# Nanobody variants against a HicB family antitoxin

The target was a type II toxin-antitoxin system HicB family antitoxin from Bacillota.

Target sequence: MRYRKYIGTVEFSGEDNCFFGKVIGIKSLLSYEGKFMEDLKKDFQCVVDDYLEDCKERGVTPEQPYNEFLDV

Starting nanobody, numbered sequentially along the chain: EVQLVESGGRLVRTGGSLRLSCAASGFIRIIHRMGWFRQAPGKEREVVAAINRRGQPTWHADFVKGRFTISRDNAKNTVYLQMNSLKPEDTAVYYCAARPILGRIFEYKYWGQGTQVTVSS

Predicted starting complex, target first:
Amino acid sequence: MRYRKYIGTVEFSGEDNCFFGKVIGIKSLLSYEGKFMEDLKKDFQCVVDDYLEDCKERGVTPEQPYNEFLDV
Amino acid sequence: EVQLVESGGRLVRTGGSLRLSCAASGFIRIIHRMGWFRQAPGKEREVVAAINRRGQPTWHADFVKGRFTISRDNAKNTVYLQMNSLKPEDTAVYYCAARPILGRIFEYKYWGQGTQVTVSS
């Protein structure tokens, strides 16, 4: 999944019977969940938006996954 | 630090309705997700429903079957659980919990003290 240049994984937990994932290519752990795939997509966008808003409020430059992938 | 206070638990009859509230205070800007959990005597604590900071429900247990609705009012920093068509099996202590922006899924860091819901036949 991709949103605002961030890339997130899609995984399924049989134990919890839900989808989940995390944003890759950054050091911070941004994780998201959803009972169904549509819920997962919405929560992924939500966690990215929350992260960017938190960075703005703290005056911190958000981590950028393309820069880390390109530098590797 | 974040503090969560549940309210609204009481005795209701089978088929009745009840609305639980969870007020969050403290450094609430770090919270991304909030959820309701329940624990019946002799059973393990289980997740009931979860909602993200944007007010989108993200998860609910199969036993809910459309009877419970999670919602939130960000102006009041309060999350609600509307419980309809209550059954004796819903009798439990209901806990509010919160997870920060950074963290593993289902690893809720902040917990309330709980509110008792009892459903009589």
């Amino acid at each position: 999944m991709r949103y605002r240049k961030y890339i997130g994984t899609v995984e399924f937990s049989g134990e919890d019977n839900c989808f989940f994932g995390k944003v890759i290519g950054i050091k911070s752990l941004l994780s998201y969940e959803g009972k169904f795939m549509e819920d997962l997509k919405k929560d992924f966008q939500c966690v990215v938006d929350d992260y960017l808003e938190d960075c703005k409020e703290r005056g911190v430059t958000p981590e950028q996954p393309y820069n880390e992938f390109l530098d590797v | 630090e974040v503090q969560l206070v549940e309210s609204g638990g009481r005795l209701v009859r089978t088929g009745g309705s009840l609305r639980l509230s969870c007020a969050a205070s403290g450094f609430i800007r770090i919270i991304h997700r909030m959820g309701w959990f329940r624990q019946a005597p002799g059973k393990e604590r289980e997740v009931v429903a979860a909602i993200n900071r944007r007010g989108q429900p993200t998860w609910h247990a199969d036993f809910v079957k459309g009877r419970f609705t999670i919602s939130r009012d960000n102006a009041k920093n309060t999350v609600y659980l509307q419980m309809n068509s209550l059954k004796p099996e819903d009798t439990a202590v209901y806990y509010c919990a919160a997870r920060p922006i950074l963290g593993r899924i289902f690893e809720y860091k902040y917990w309330g003290q709980g509110t008792q819901v009892t459903v009589s036949s």

Every structure and binding outcome here came from prediction, not from measurement.

## Aspartate in place of Trp59

In the binder's CDR2 loop, Trp59 lay against the target's Cys18 and Lys35. Aspartate in its place was predicted to destabilize the complex. No reliable binding arrangement emerged, probably because a short, charged side chain could not replace the broad ring.

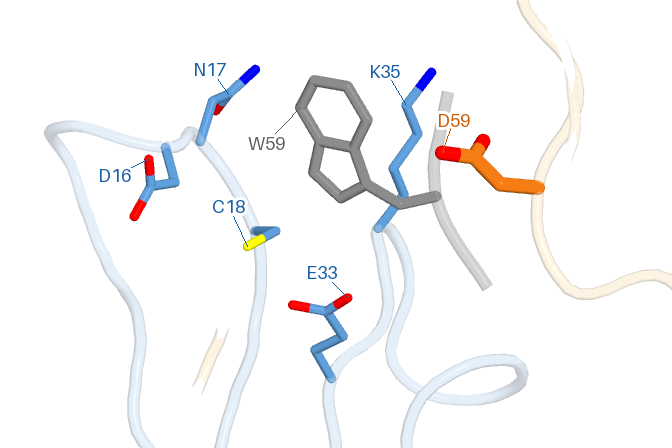
Aspartate in place of Trp59 near the target's Cys18 and Lys35, with the old side chain gray, the new one orange and target residues blue. Here and below, any dashes link polar atoms that lie close in one sampled model; the discussion ignores those that don't recur across predictions.

## Tyrosine in place of His32

His32, in CDR1, touched the target's helical Cys46 and Val47 and hydrogen-bonded to its Asp50. Tyrosine left predicted stability about the same and was not kept. It hydrogen-bonded to the target's Asp43 and Val47 backbone and rested against Val47 and Asp50, so one polar ring apparently stood in for another.

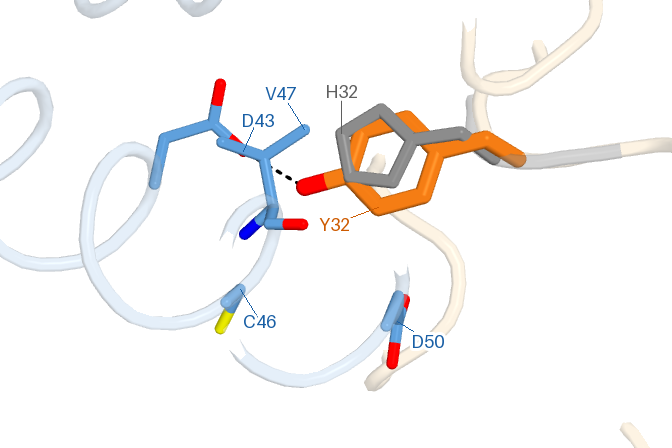
Tyrosine in place of His32, with the target's Asp43, Cys46, Val47 and Asp50.

## Proline in place of Ile105

Ile105, in CDR3, contacted the target's strand residues Phe20, Tyr32 and Glu33. Proline here was predicted to stabilize the complex greatly, and this variant became the working design.

Pro105 sat against the target's Phe20 and Ser31. Elsewhere, the binder's Arg29, Arg33 and Arg53 gained contacts, while its Asn52 and Phe106 gave some up. Proline restricts the backbone, and may have held the loop in a shape suited to the strands.

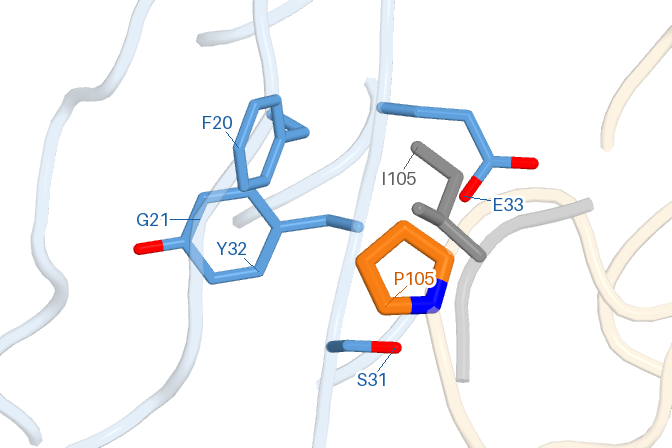
Proline in place of Ile105, with the target's Phe20, Ser31, Tyr32 and Glu33.

## Tryptophan in place of His32, serine in place of Pro105

His32 now hydrogen-bonded to the target's Asp43 and Asp50, while Pro105 met its Phe20 and Ser31. Introducing tryptophan and serine, respectively, was predicted to destabilize the complex severely. The binder could not be placed with confidence. Crowding at the helix or a looser CDR3 could have been responsible, but the pair did not distinguish them.

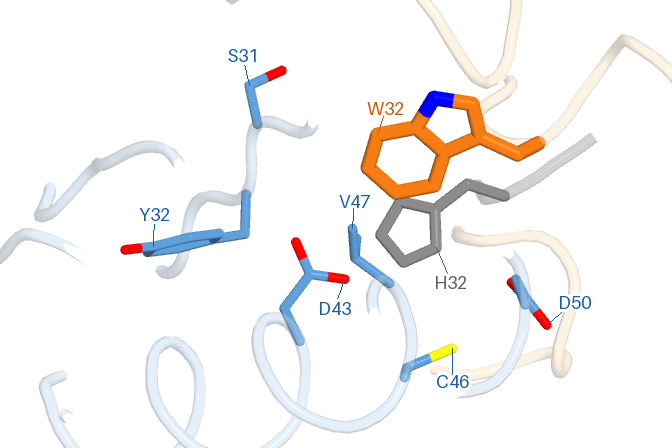
Tryptophan in place of His32, with the target's Asp43, Cys46, Val47 and Asp50.

## Aspartate in place of Arg29, alanine in place of Phe106

Arg29, in CDR1, formed a salt bridge with the target's Glu57, and Phe106, in CDR3, covered the target's Cys18, Phe20 and Glu33. With aspartate and alanine at these positions, a large destabilization was predicted, and no dependable arrangement appeared. Charge repulsion and loss of aromatic packing were both plausible causes.

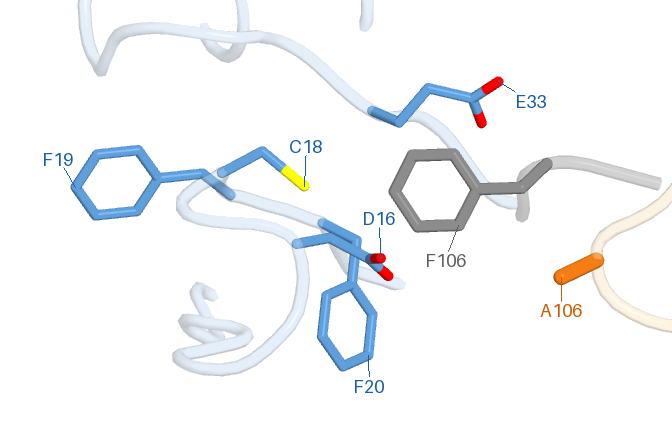
Alanine in place of Phe106, overlaid on the earlier design's pose, with the target's Cys18, Phe20 and Glu33.

## Histidine in place of Arg104

Arg104, in CDR3, leaned on the target's loop residue Leu29. The change to histidine was predicted to destabilize the complex. Histidine still touched that leucine, but the binder's Arg29, Arg33 and Arg53 lost contacts as its Asn52 and Trp59 gained others. The cost may therefore have come from a shift across the interface.

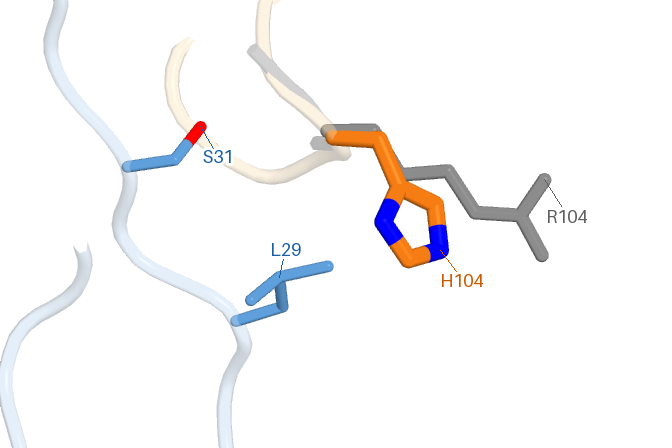
Histidine in place of Arg104, with the target's Leu29 and Ser31.

## Aspartate in place of Arg104, leucine in place of Phe106

This variant put aspartate where Arg104 met the target's Leu29, and leucine where Phe106 met its Cys18, Phe20 and Glu33. The pair was predicted to destabilize the complex sharply, leaving the binder's position uncertain. An added negative charge may have suited this acidic target poorly, or leucine may have failed to replace the flat ring.

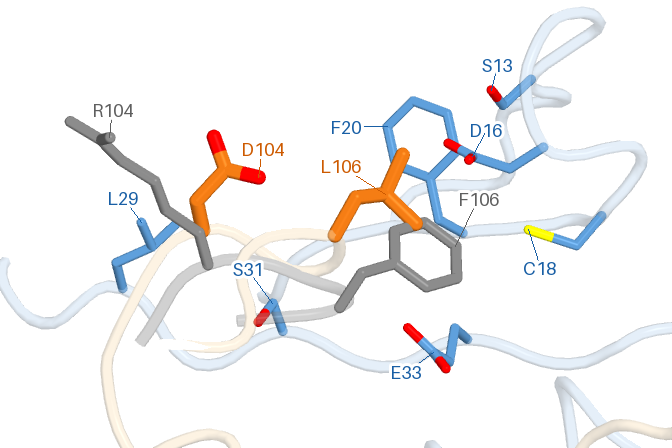
Aspartate in place of Arg104 and leucine in place of Phe106, with the target's Cys18, Phe20, Leu29 and Glu33.

## Tyrosine in place of Leu102

Leu102, in CDR3, touched the target's loop at Ser28 and Leu30. Tyrosine was predicted to stabilize the complex and joined Pro105 in the working design.

Tyr102 kept those contacts, reached the target's helical Tyr51 and Asp54, and hydrogen-bonded to its Asp54 and Arg58. A longer side chain with a polar tip likely helped by spanning loop and helix, even though the binder's Arg104 drew away from the target's Leu29.

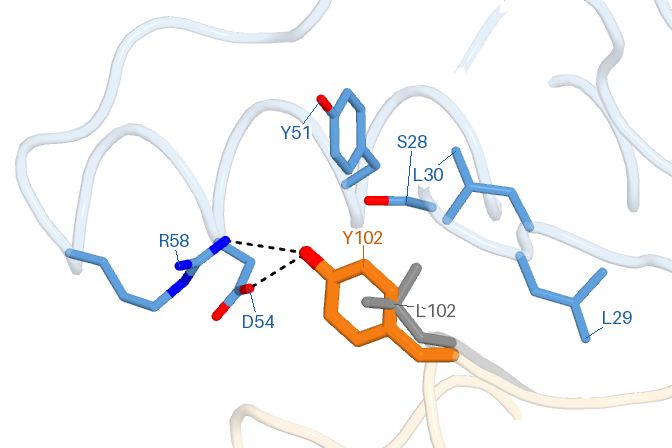
Tyrosine in place of Leu102, with the target's Ser28, Leu30, Tyr51, Asp54 and Arg58.

## Leucine in place of Arg54

The binder's Arg54, in CDR2, rested on the target's Cys46. Leucine there was predicted to destabilize the complex greatly. It touched the same cysteine, and the binder's Arg29 even gained a salt bridge, so the contacts did not explain the result. Possibly a nonpolar side chain was a poor neighbor for the target's Asp49 and Asp50.

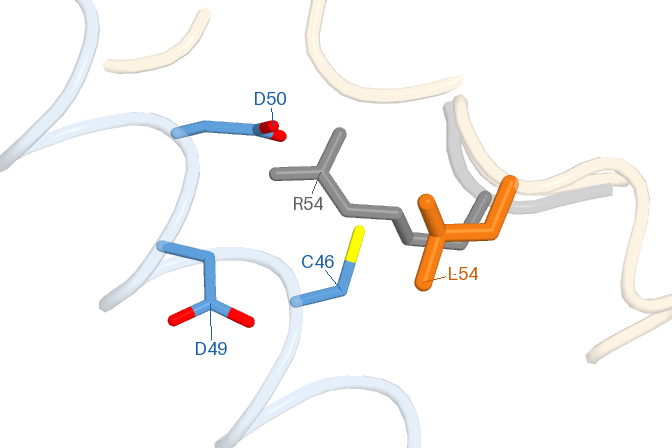
Leucine in place of Arg54, with the target's Cys46, Asp49 and Asp50.

## Lysine in place of Arg33, proline in place of Arg104

The binder's Arg33, in CDR1, held the target's Glu33 by a salt bridge and a hydrogen bond to its backbone, while Arg104 only grazed the target's Leu29 and Ser31. Together, lysine and proline were predicted to stabilize the complex, and both entered the working design.

Lys33 kept those bonds and added a salt bridge to the target's Asp43. Pro104 settled against the target's Leu29, with a backbone hydrogen bond to its Ser31. Better charge pairing or a stiffer loop could have contributed, but neither change was tested alone.

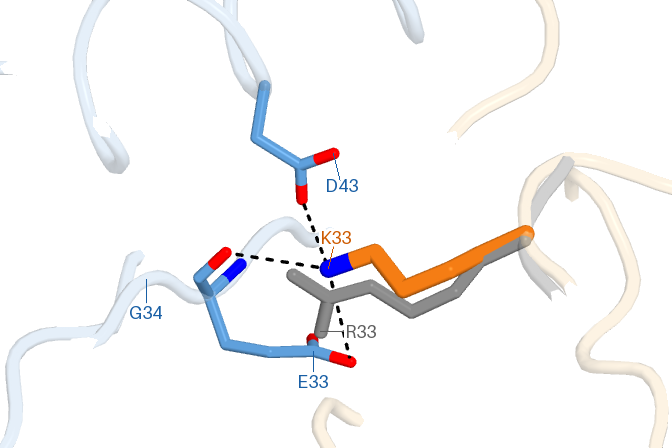
Lysine in place of Arg33, with the target's Glu33, Gly34 and Asp43.

## Serine in place of Pro105

Pro105 still lay against the target's Phe20 and Ser31, and this time serine was the only change. It was predicted to destabilize the complex severely, and no convincing binding mode remained. Serine probably lacked both the nonpolar surface and the rigidity of proline. This change might also have sufficed to explain the earlier result with Trp32.

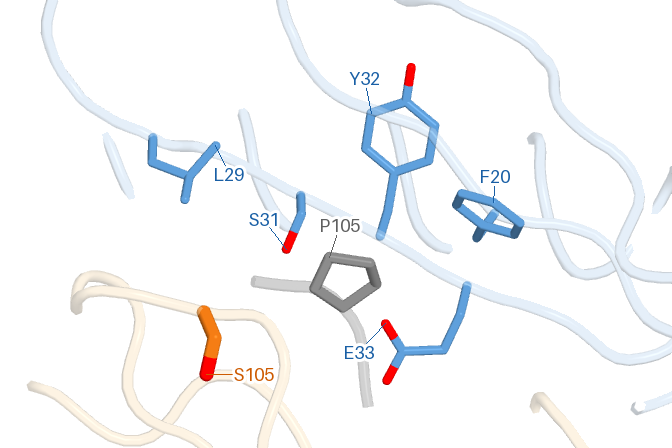
Serine in place of Pro105, overlaid on the earlier design's pose, with the target's Phe20 and Ser31.

## Glutamine in place of Arg99

Arg99, in CDR3, hydrogen-bonded to the side chain and backbone of the target's Ser31 and formed a salt bridge with its Glu33. With glutamine, the complex was predicted to be destabilized. The new residue merely brushed that glutamate, suggesting that a shorter, neutral side chain lacked the necessary reach and charge.

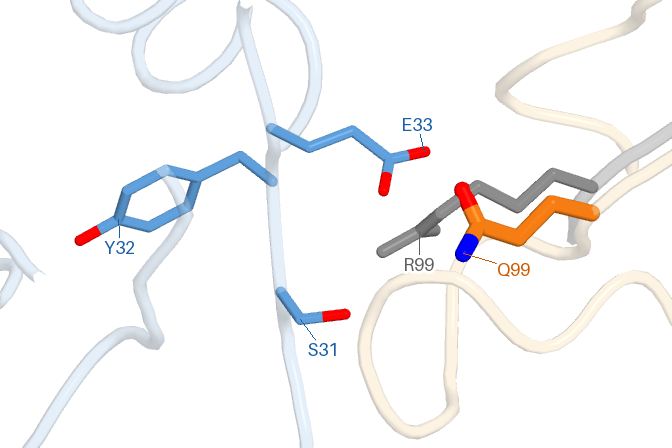
Glutamine in place of Arg99, with the target's Ser31, Tyr32 and Glu33.

## Leucine in place of Gln56

Gln56, in CDR2, lay against the target's helical Lys42. Leucine made no appreciable difference to predicted stability and was not adopted. It touched the same lysine, so this contact apparently did not require an amide.

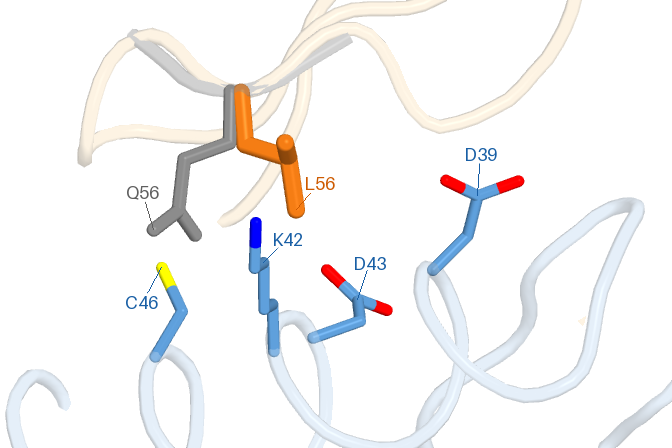
Leucine in place of Gln56, with the target's Asp39, Lys42, Asp43 and Cys46.

## Tyrosine in place of Arg99

Here tyrosine replaced Arg99, the link to the target's Ser31 and Glu33. It was predicted to destabilize the complex strongly. Tyr99 hydrogen-bonded to that serine and touched the glutamate, but offered no salt bridge. The binder also lost Pro104's backbone hydrogen bond and a salt bridge from Arg54 to the target's Asp49. The missing charge likely mattered again, perhaps compounded by the ring's bulk.

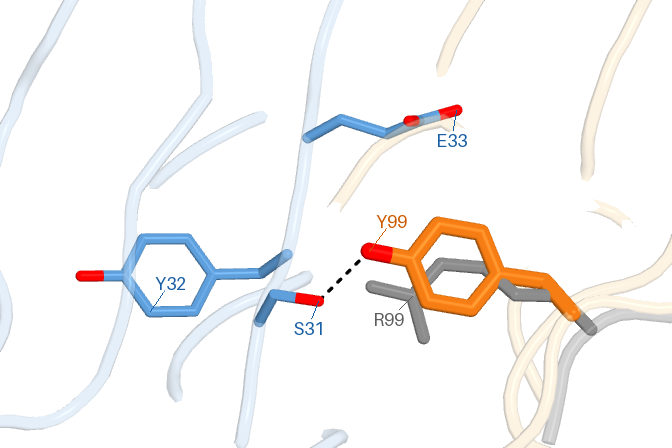
Tyrosine in place of Arg99, with the target's Ser31, Tyr32 and Glu33.

## Valine in place of Gly103

The backbone of Gly103, in CDR3, hydrogen-bonded to the target's Leu29 and Ser31. Predicted stability was essentially unchanged with valine, and glycine stayed. Val103 kept only the bond to the serine, and neighboring Pro104 lost its own, suggesting that some of these backbone bonds were dispensable.

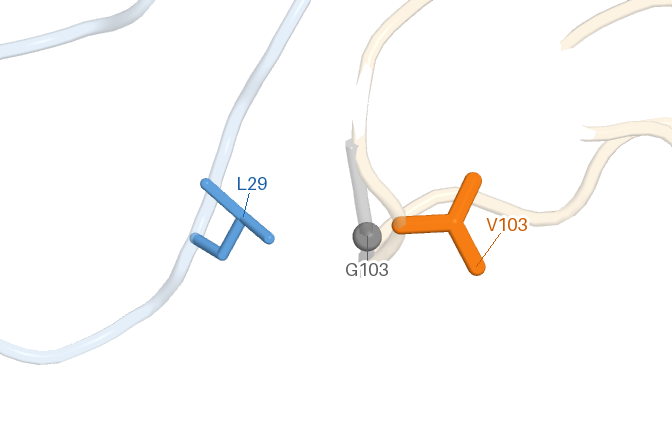
Valine in place of Gly103, with the target's Leu29.

## Tyrosine in place of Arg53, arginine in place of Phe106

Arg53, in CDR2, formed a salt bridge with the target's Asp50, while Phe106 covered its Cys18, Phe20 and Glu33. Changing them to tyrosine and arginine was predicted to destabilize the complex. Tyr53 scarcely reached the helix, and Arg106 gained a salt bridge to the target's Asp16 but left its Phe20. Either the lost charge pair or the lost aromatic contact may have outweighed that gain.

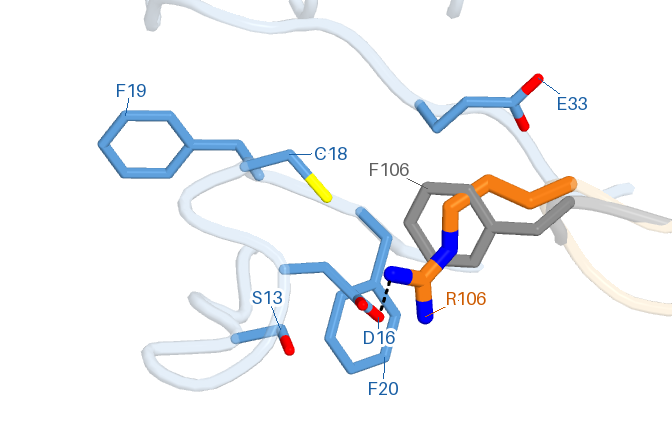
Arginine in place of Phe106, with the target's Asp16, Cys18, Phe20 and Glu33.

## Serine in place of His32, arginine in place of Lys33

The binder's His32 contacted the target's Asp43, Cys46, Val47 and Asp50, and its Lys33 bridged the target's Glu33 and Asp43. Serine and arginine together were predicted to destabilize the complex. Ser32 retained only a hydrogen bond to the target's Asp50, while Arg33 engaged the target's Asp43 and Ser31 backbone but not Glu33. Reduced packing and poorer charge pairing were both possible causes.

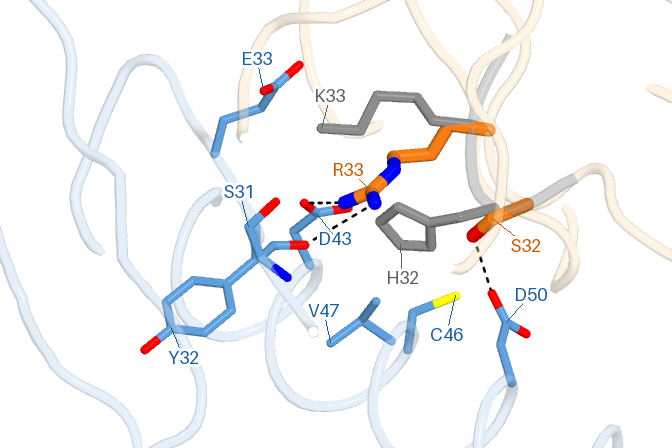
Serine in place of His32 and arginine in place of Lys33, with the target's Ser31, Glu33, Asp43 and Asp50.

## Lysine in place of Arg29, histidine in place of Arg54

Arg29 paired with the target's Asp54 and touched its Glu57, close to the like charge of its Arg58. The binder's Arg54 met the target's Cys46 and Asp49. Lysine and histidine left predicted stability about level and were not retained. Lys29 formed a salt bridge with the target's Glu57, and His54 kept the cysteine contact while hydrogen-bonding to the target's Asp49. Both apparently remained adequate partners for the acidic helix.

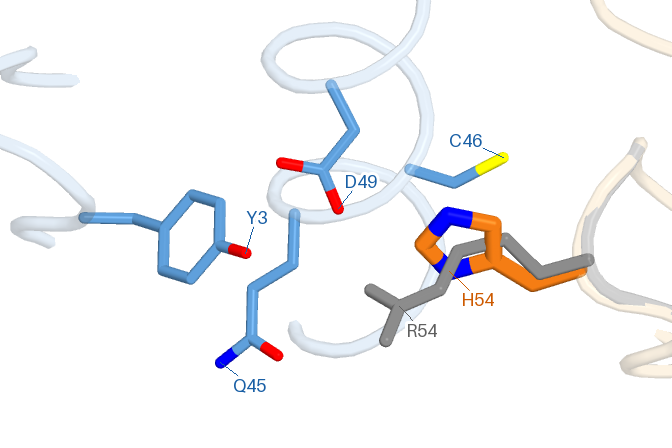
Histidine in place of Arg54, with the target's Cys46 and Asp49.

## Asparagine in place of Thr58

Thr58, in CDR2, touched the target's Asp43 and shared a backbone hydrogen bond with its Lys35. Asparagine was predicted to be roughly neutral, and the working design stood. Asn58 preserved that bond and added others to the target's Asp43 and Glu33 backbone, perhaps offset by the loss of the hydrogen bond from the binder's Pro104.

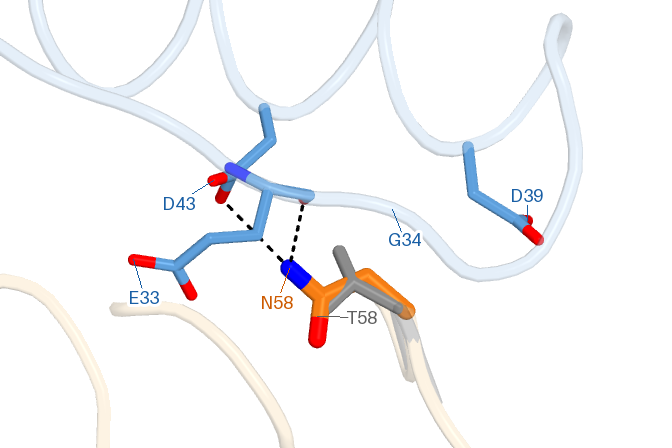
Asparagine in place of Thr58, with the target's Glu33, Gly34, Asp39 and Asp43.

## The final design and what the target favored

The best design carried lysine in place of Arg33, tyrosine in place of Leu102, and prolines in place of Arg104 and Ile105. Together these were predicted to stabilize the complex greatly relative to the start, with moderate confidence in the modelled interface.

Final sequence: EVQLVESGGRLVRTGGSLRLSCAASGFIRIIHKMGWFRQAPGKEREVVAAINRRGQPTWHADFVKGRFTISRDNAKNTVYLQMNSLKPEDTAVYYCAARPIYGPPFEYKYWGQGTQVTVSS

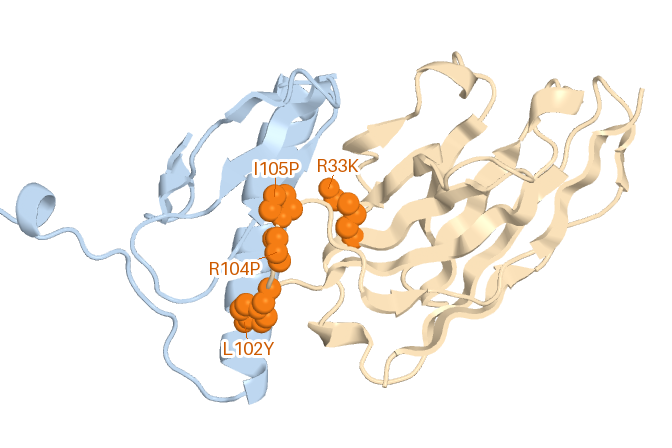
The whole final complex, with the target pale blue, the binder pale orange and side chains that differ from the start as orange spheres.

Along the target's strands and adjoining loop, the predictions favored a CDR3 with proline at binder position 105, tyrosine at 102 to reach the helix, and arginine at 99 to engage the target's Ser31 and Glu33. Lys33 and Pro104 in the binder were favored as a pair. Near the target's Cys18, they favored aromatic side chains at binder position 59 and probably 106, although the latter was never changed alone.

Facing the acidic helix, they favored positive or hydrogen-bonding side chains at binder position 54 and, on the evidence of paired changes, at 29 and 53, with a polar ring at 32. Positions 56, 58 and 103 tolerated the alternatives tried. The predictions argued against serine at 105, leucine at 54, histidine at 104, glutamine or tyrosine at 99, and every variant that brought a new aspartate to this already acidic surface.